Biochemist: The target is a DUF6965 domain-containing protein from Sphingobacterium.

Target sequence: MTIPELKAALLNREYEDNIRISEWMVVLNAKSFLRIQFADCERAKEPENCPAYIRLMLFYEATKPTA

Starting minibinder: SVDLSLYEVELEESEEEEEDENGNLREINVLHVRLRRVGSSEPLVFKIIVPAGVDILSALADFIEAAEKKGRLPLALLARIVFAVLAQ

Predicted starting complex, target first:
């Protein structure tokens, strides 16, 4: 997914206080988490290869609607 | 290796209960993390969940290994920072 597609998928949604993104890690402030990762991607030379992009993809997979 | 001079990290441990898939309560240890890269104004806030009775450093080492094997290096980095803080 491109960064604009991720923004469209993630920033127009409401989130619960606790978002589990792995078996051991729970994000406690989704808006802050997303803001930080997107800011890091905007500063990256290759945004879709940066660490923040992978964290955004993990968040997206954890929060996407089920089929 | 992690360079701790790049981060400001605040940790708080608590014992909590978590409901399992059957509705039963189990004890867990929760490590609350506030992690800020030096130079950034906004901290990353998350928690790490460890079953009760499990050594936290051992659990973190296992989480790091599993994440690295799955190609989740950016997730493992967060755990490595926390591990380094606890181990110093």
């Amino acid at each position: 997914m491109t960064i604009p597609e991720l923004k469209a998928a993630l920033l127009n949604r409401e989130y619960e206080d606790n978002i589990r993104i792995s078996e051991w890690m729970v994000v406690l402030n989704a808006k802050s988490f997303l803001r930080i990762q997107f800011a890091d991607c905007e500063r990256a030379k290759e945004p879709e290869n940066c660490p923040a992009y992978i964290r955004l993809m993990l968040f997206y997979e954890a929060t996407k609607p089920t089929a | 290796s992690v360079d701790l001079s790049l981060y400001e990290v605040e940790l708080e441990e608590s014992e909590e209960e978590e409901e399992d898939e059957n509705g039963n309560l189990r004890e867990i240890n929760v490590l609350h993390v506030r992690l800020r890269r030096v130079g950034s104004s906004e901290p990353l806030v998350f928690k790490i969940i460890v079953p009760a009775g499990v050594d936290i450093l051992s659990a973190l080492a296992d989480f790091i290994e599993a994440a690295e094997k799955k190609g989740r290096l950016p997730l493992a980095l967060l755990a490595r920072i926390v591990f380094a803080v606890l181990a110093q």

Structural biologist: Every structure here is computed, and every verdict on binding is a prediction from a modelled interface, not a measurement.

Biochemist: What does R72E do, in the binder's second helix?

Structural biologist: The arginine rests against target L58. The mutant is a better predicted binder and becomes the running best. Glutamate keeps that contact, so the contacts don't explain the gain, though the reversed charge may matter.

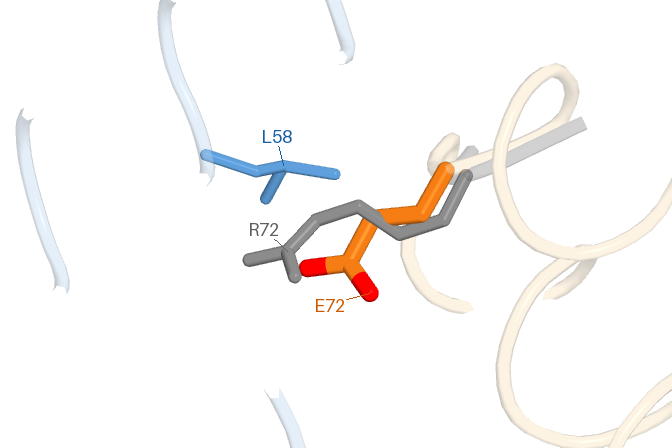
R72E beside target L58, with the old side chain gray, the new one orange and target residues blue. The close-ups each come from a single predicted structure, whose polar contacts are dashed; the description keeps to bonds found in a majority of the models.

Biochemist: And V45P+I48V+F63Y?

Structural biologist: In the binder's third strand, V45 pairs backbones with target L28. I48, and F63 in the first helix, touch target W24. The modelled interaction gets much weaker, with no reliable pose. Proline lacks the backbone NH used in strand pairing, which makes it a suspect among the three.

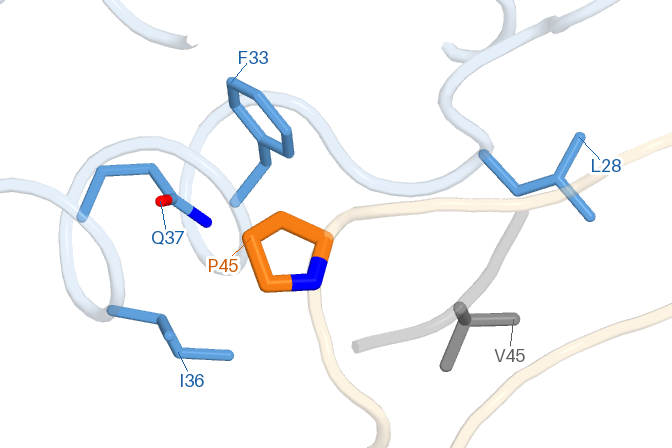
V45P overlaid on the earlier pose, near target L28, F33, I36 and Q37.

Biochemist: What about E18D+L75K?

Structural biologist: E18, in the first strand, forms a salt bridge with target R20, while L75, in the second helix, nestles against target W24, M25 and L58. The pair is predicted to destabilize the complex greatly, leaving its arrangement uncertain. Lysine may be ill-suited to that greasy patch, and aspartate may not reach the arginine.

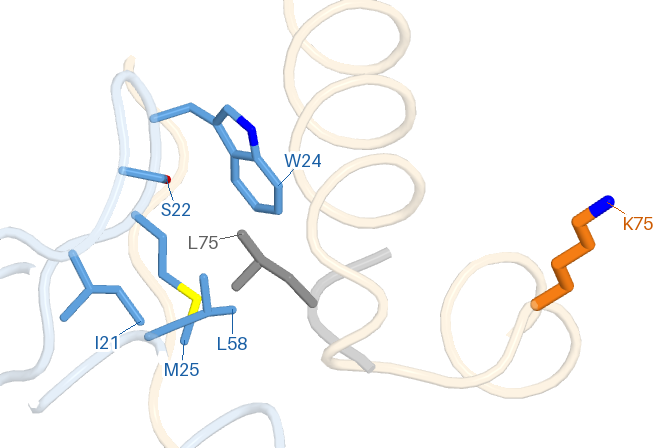
L75K overlaid on the earlier pose, near target W24, M25 and L58.

Biochemist: How does V45L+P74W fare?

Structural biologist: V45 lies against target L28. P74 fits against target P51, I54 and R55, with a backbone hydrogen bond to R55. This is a poorer predicted binder. L45 keeps the strand pairing and gains a backbone bond to target N29, but W74 meets target F33 instead of proline's partners. Its bulk may force a rearrangement.

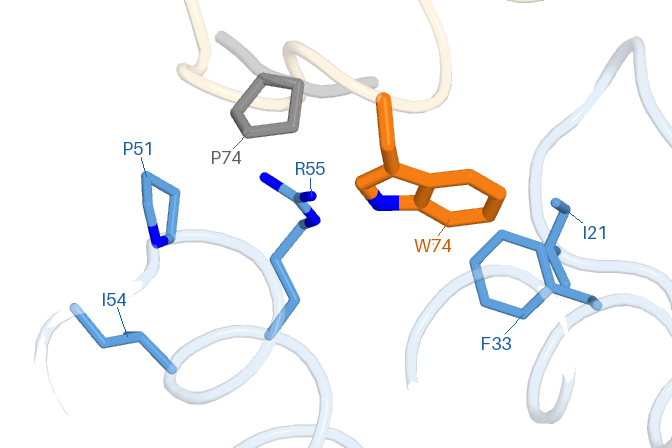
P74W with target F33, P51, I54 and R55.

Biochemist: Next, E18Q+E42A+L44A?

Structural biologist: E18 pairs with target R20. E42, in a loop, bonds to target S32 and R35, and L44 covers target F33 and I36. The modelled interaction weakens sharply, and no dependable pose emerges. Removing two charges and a hydrophobic side chain together probably costs too much.

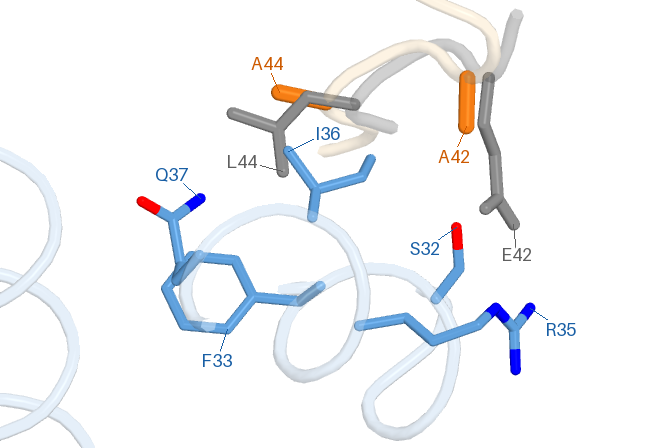
E42A+L44A overlaid on the earlier pose, near target S32, F33, R35 and I36.

Biochemist: What happens with F46E+K47W+P74T?

Structural biologist: F46 touches target M25, K47 pairs backbones with target V26, and P74 sits by target P51, I54 and R55. The result is a far poorer predicted binder that cannot be placed with confidence. A charge beside the methionine could be costly, but the mutations can't be separated.

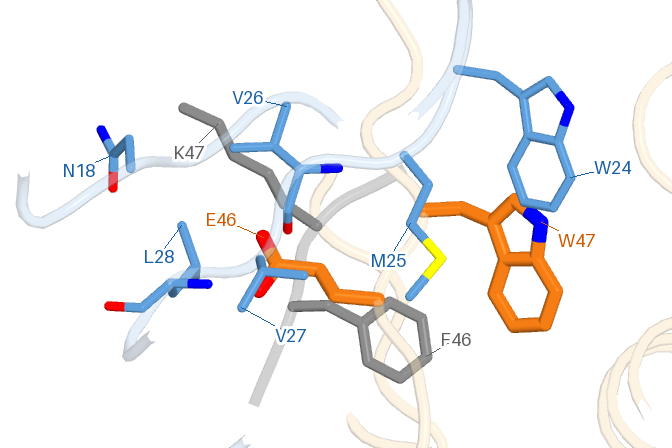
F46E+K47W overlaid on the earlier pose, near target M25, V26 and L28.

Biochemist: And E18W+E42W+I48Q?

Structural biologist: The glutamates form salt bridges with target R20 and R35, and I48 leans on target W24. These mutations are predicted to destabilize the complex severely, and the pose is unresolved. Tryptophans cannot make those bridges, and glutamine is presumably a worse neighbour for an aromatic ring.

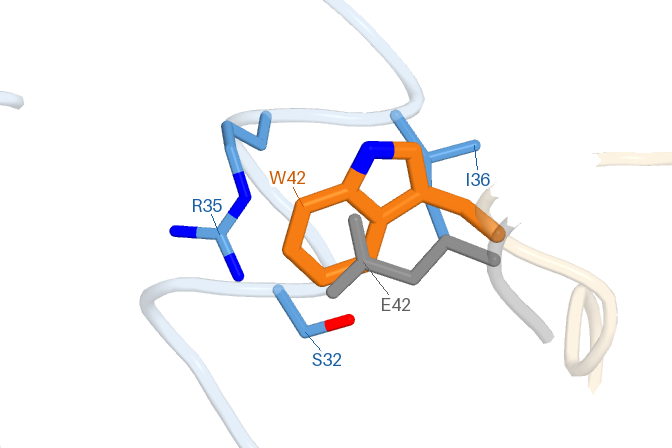
E42W overlaid on the earlier pose, near target S32, R35 and I36.

Biochemist: What about V45L+K47Y+E72S?

Structural biologist: V45 and K47 pair with the target strand at L28 and V26, and E72 touches target L58. The modelled interaction gets weaker. The pairing survives, but S72 only grazes L58, and binder P74 loses its bond to target R55. A loosened helix contact may be responsible.

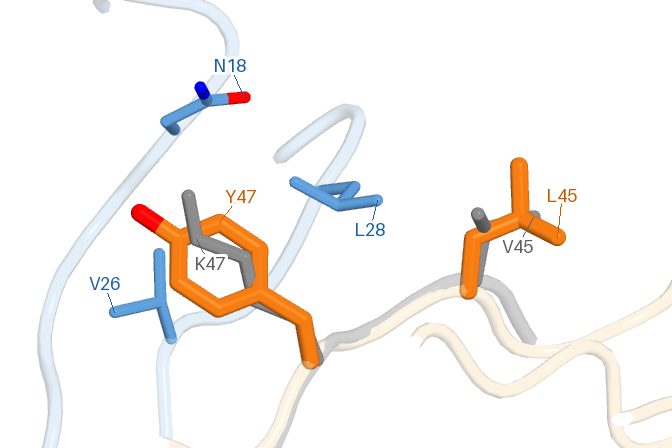
V45L+K47Y with target N18, V26 and L28.

Biochemist: How about F46V+I49A?

Structural biologist: F46 covers target M25. I49 pairs backbones with target W24 and contacts both it and V26. This is a much poorer predicted binder, without a trustworthy pose. Shrinking both side chains probably strips hydrophobic support from the paired strands.

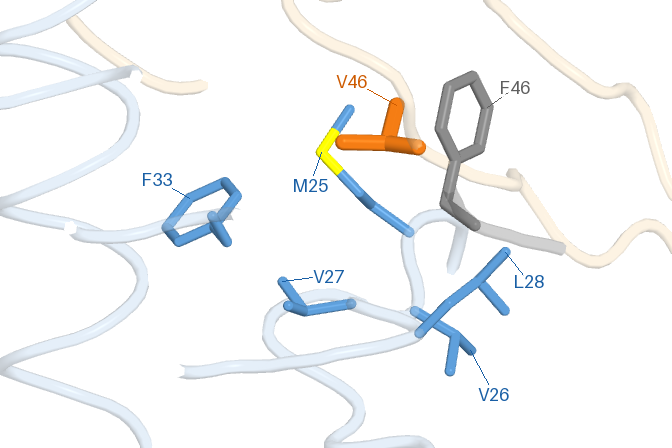
F46V with target M25, V27, L28 and F33.

Biochemist: And E42D+I48L?

Structural biologist: E42 bonds to target S32 and R35, and I48 touches target W24. The pair is predicted to destabilize the complex. D42 retains the salt bridge but loses S32, while L48 touches target W24 and M25. Aspartate may be too short to serve both partners, though the leucine could also contribute.

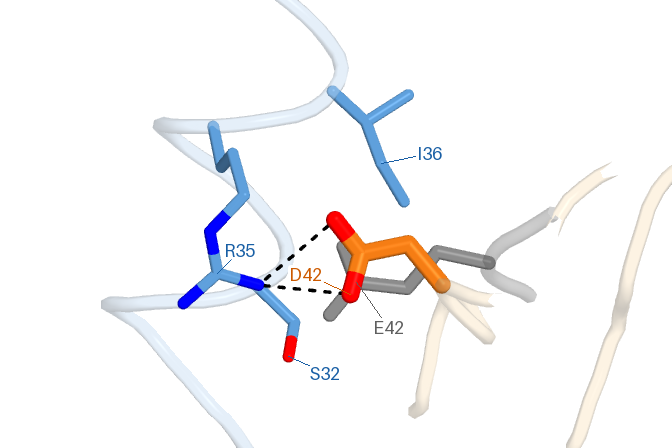
E42D with target S32, R35 and I36.

Biochemist: What does S14E+S40E+V85A do?

Structural biologist: They lie in the first strand, a loop and the second helix, and none has a lasting target contact. The modelled interaction gets stronger, making this the running best. Binder E40 forms a salt bridge with target R43, and binder R37 with target D40, although each also nears a like charge. These pairings may explain the gain, but no mutation is isolated.

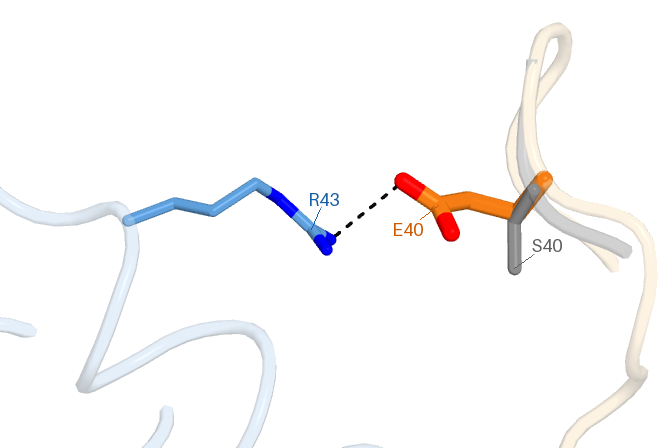
S40E with target R43.

Biochemist: And N24E+L77F?

Structural biologist: Binder N24, in the second strand, has no regular target partner, and L77 just brushes target R55. The mutant is a far poorer predicted binder. Neither new residue holds on to the target, yet both recent salt bridges vanish, suggesting an indirect shift.

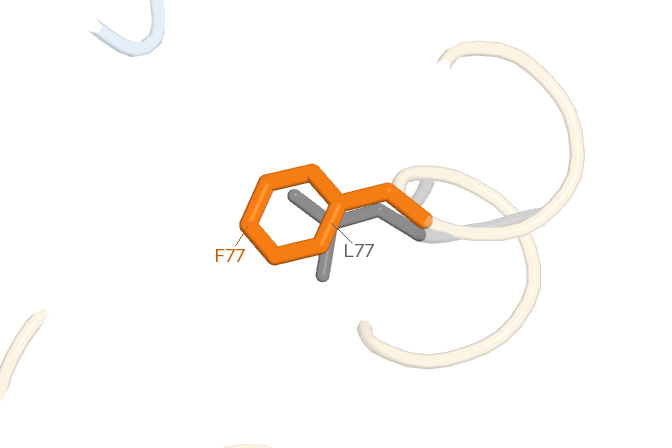
L77F, with the old binder overlaid on the new pose and no target residue close enough to draw.

Biochemist: What about F63E+A79W?

Structural biologist: Both residues touch target W24, from different helices. The modelled interaction becomes far weaker, with no convincing placement. Glutamate probably spoils the nonpolar surroundings of that ring, and the added tryptophan may crowd it.

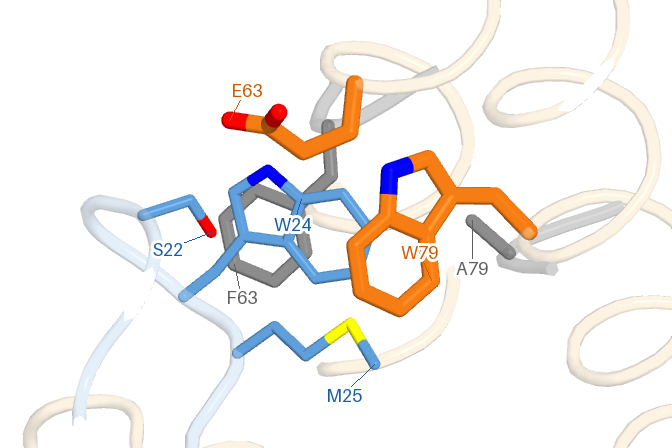
F63E+A79W overlaid on the earlier pose, near target S22, W24 and M25.

Biochemist: And I49L alone?

Structural biologist: I49 pairs with target W24 and lies against it and V26. The swap is predicted to destabilize the complex greatly. Leucine keeps those contacts, so they don't explain it, though binder R37 loses its bridge to target D40. Perhaps isoleucine's branching near the backbone suits this strand better.

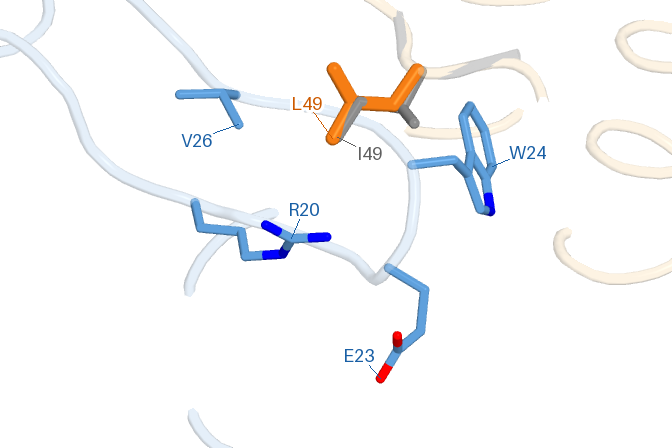
I49L near target W24 and V26, with the old binder overlaid on the new pose.

Biochemist: How does R37H fare?

Structural biologist: Binder R37, in the second strand, pairs with target D40 while lying near target R43. Histidine makes a poorer predicted binder. It has no persistent target contact, and binder P74 and L78 lose interactions with target R55. It probably lacks the reach and charge to replace arginine.

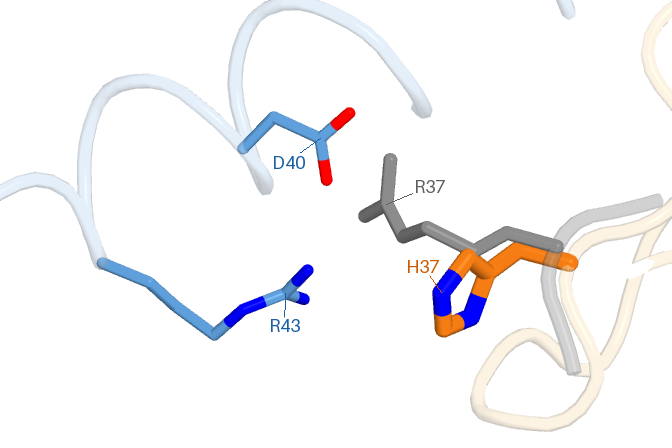
R37H with target D40 and R43.

Biochemist: What about V45L+L78Y?

Structural biologist: V45 pairs with target L28, and L78, in the second helix, touches target M25 and R55. The modelled interaction gets much stronger, and this becomes the running best. Y78 keeps both contacts and adds a hydrogen bond to target Q37. L45 keeps the pairing and gains a backbone bond to target N29, although binder R37 loses its salt bridge. Tyrosine's hydroxyl and the extra backbone bonding may both help. V45L also appears in two poorer predicted binders, so its own contribution is unclear.

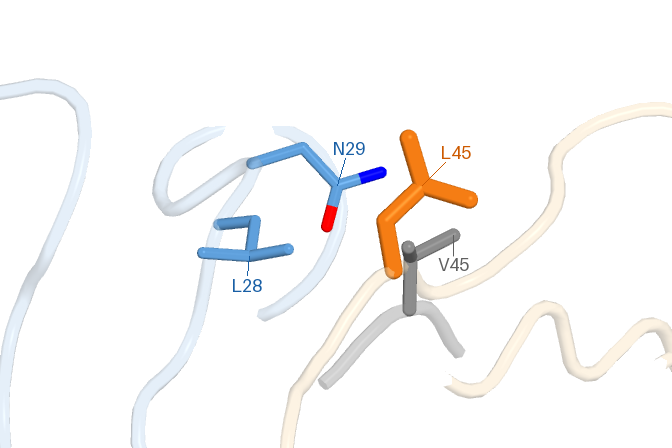
V45L with target L28 and N29.

Biochemist: And L44D?

Structural biologist: L44, in the third strand, rests on target F33. Aspartate is predicted to destabilize the complex substantially. It touches target I36 and hydrogen-bonds to Q37, but leaves F33, and binder P43 and L45 lose their bonds to target N29. Leucine's hydrophobic contact likely holds this end of the strand in place.

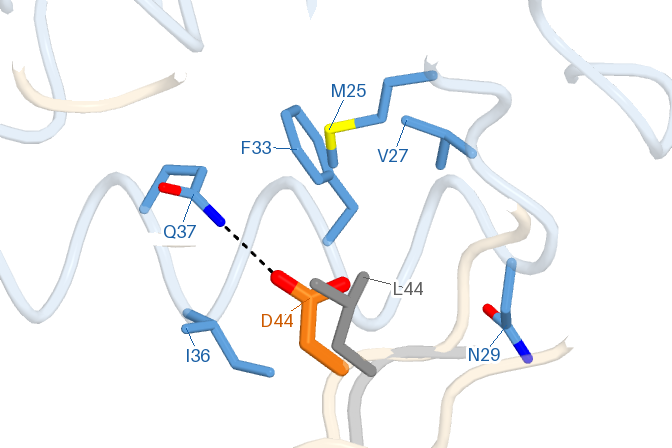
L44D with target N29, F33, I36 and Q37.

Biochemist: What does E42L+G71M+P74F do?

Structural biologist: E42 bonds to target S32 and R35, the loop residue G71 skims target I54 and L58, and P74 fits by target P51, I54 and R55. This is a far poorer predicted binder. L42 loses the polar bonds, M71 finds no stable partner, and F74 moves to target L58, F59 and A62. Several strand contacts also disappear, suggesting a displaced binder.

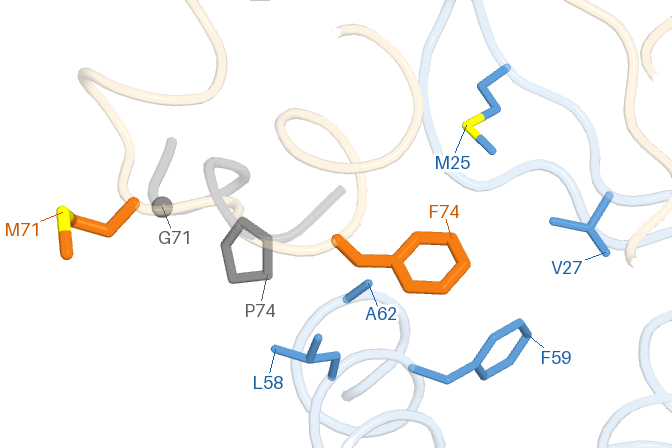
G71M+P74F near target L58, F59 and A62, with the old binder overlaid on the new pose.

Biochemist: And A76F?

Structural biologist: A76, in the second helix, lightly touches target W24. The modelled interaction gets much weaker. Phenylalanine makes fuller contact with W24, but binder E72, P74 and L75 lose target L58, I54 and I21, respectively. The ring probably pushes the helix out of position.

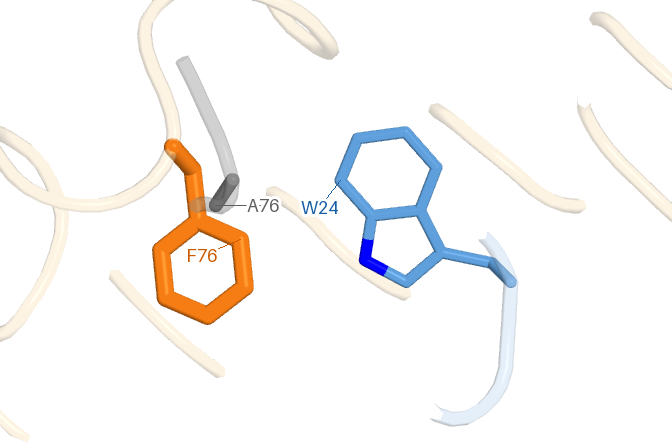
A76F with target W24.

Biochemist: Which design comes out best overall?

Structural biologist: The one carrying S14E+S40E+V45L+R72E+L78Y+V85A. It is a far better predicted binder than the start, with a confidently modelled interface.

Its sequence is: SVDLSLYEVELEEEEEEEEDENGNLREINVLHVRLRRVGESEPLLFKIIVPAGVDILSALADFIEAAEKKGELPLALYARIVFAALAQ

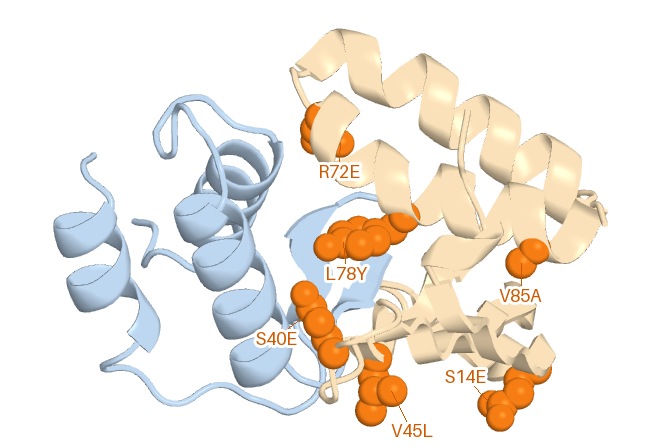
The final complex, with the target pale blue, the binder pale orange and side chains that differ from the start as orange spheres.

Biochemist: So what does this target want from a binder?

Structural biologist: The predictions favor a strand whose positions 45, 47 and 49 pair with target L28, V26 and W24, with isoleucine at 49. Hydrophobic binder residues support it: L44 against target F33, F46 against M25, and I48, F63, L75 and A79 around W24.

In the second helix, they favor glutamate over arginine at 72, compact proline at 74, alanine at 76, and a tyrosine at 78 that can reach target Q37. At the rim, binder glutamates 40 and 42 complement target R43 and R35, and arginine does better than histidine at binder position 37.

They disfavor charge at the hydrophobic positions, especially 44, and bulk at 76. With less certainty, since these came in combinations, they also disfavor proline within the pairing strand, smaller side chains at 46 and 49, and large aromatics at 74 and 79.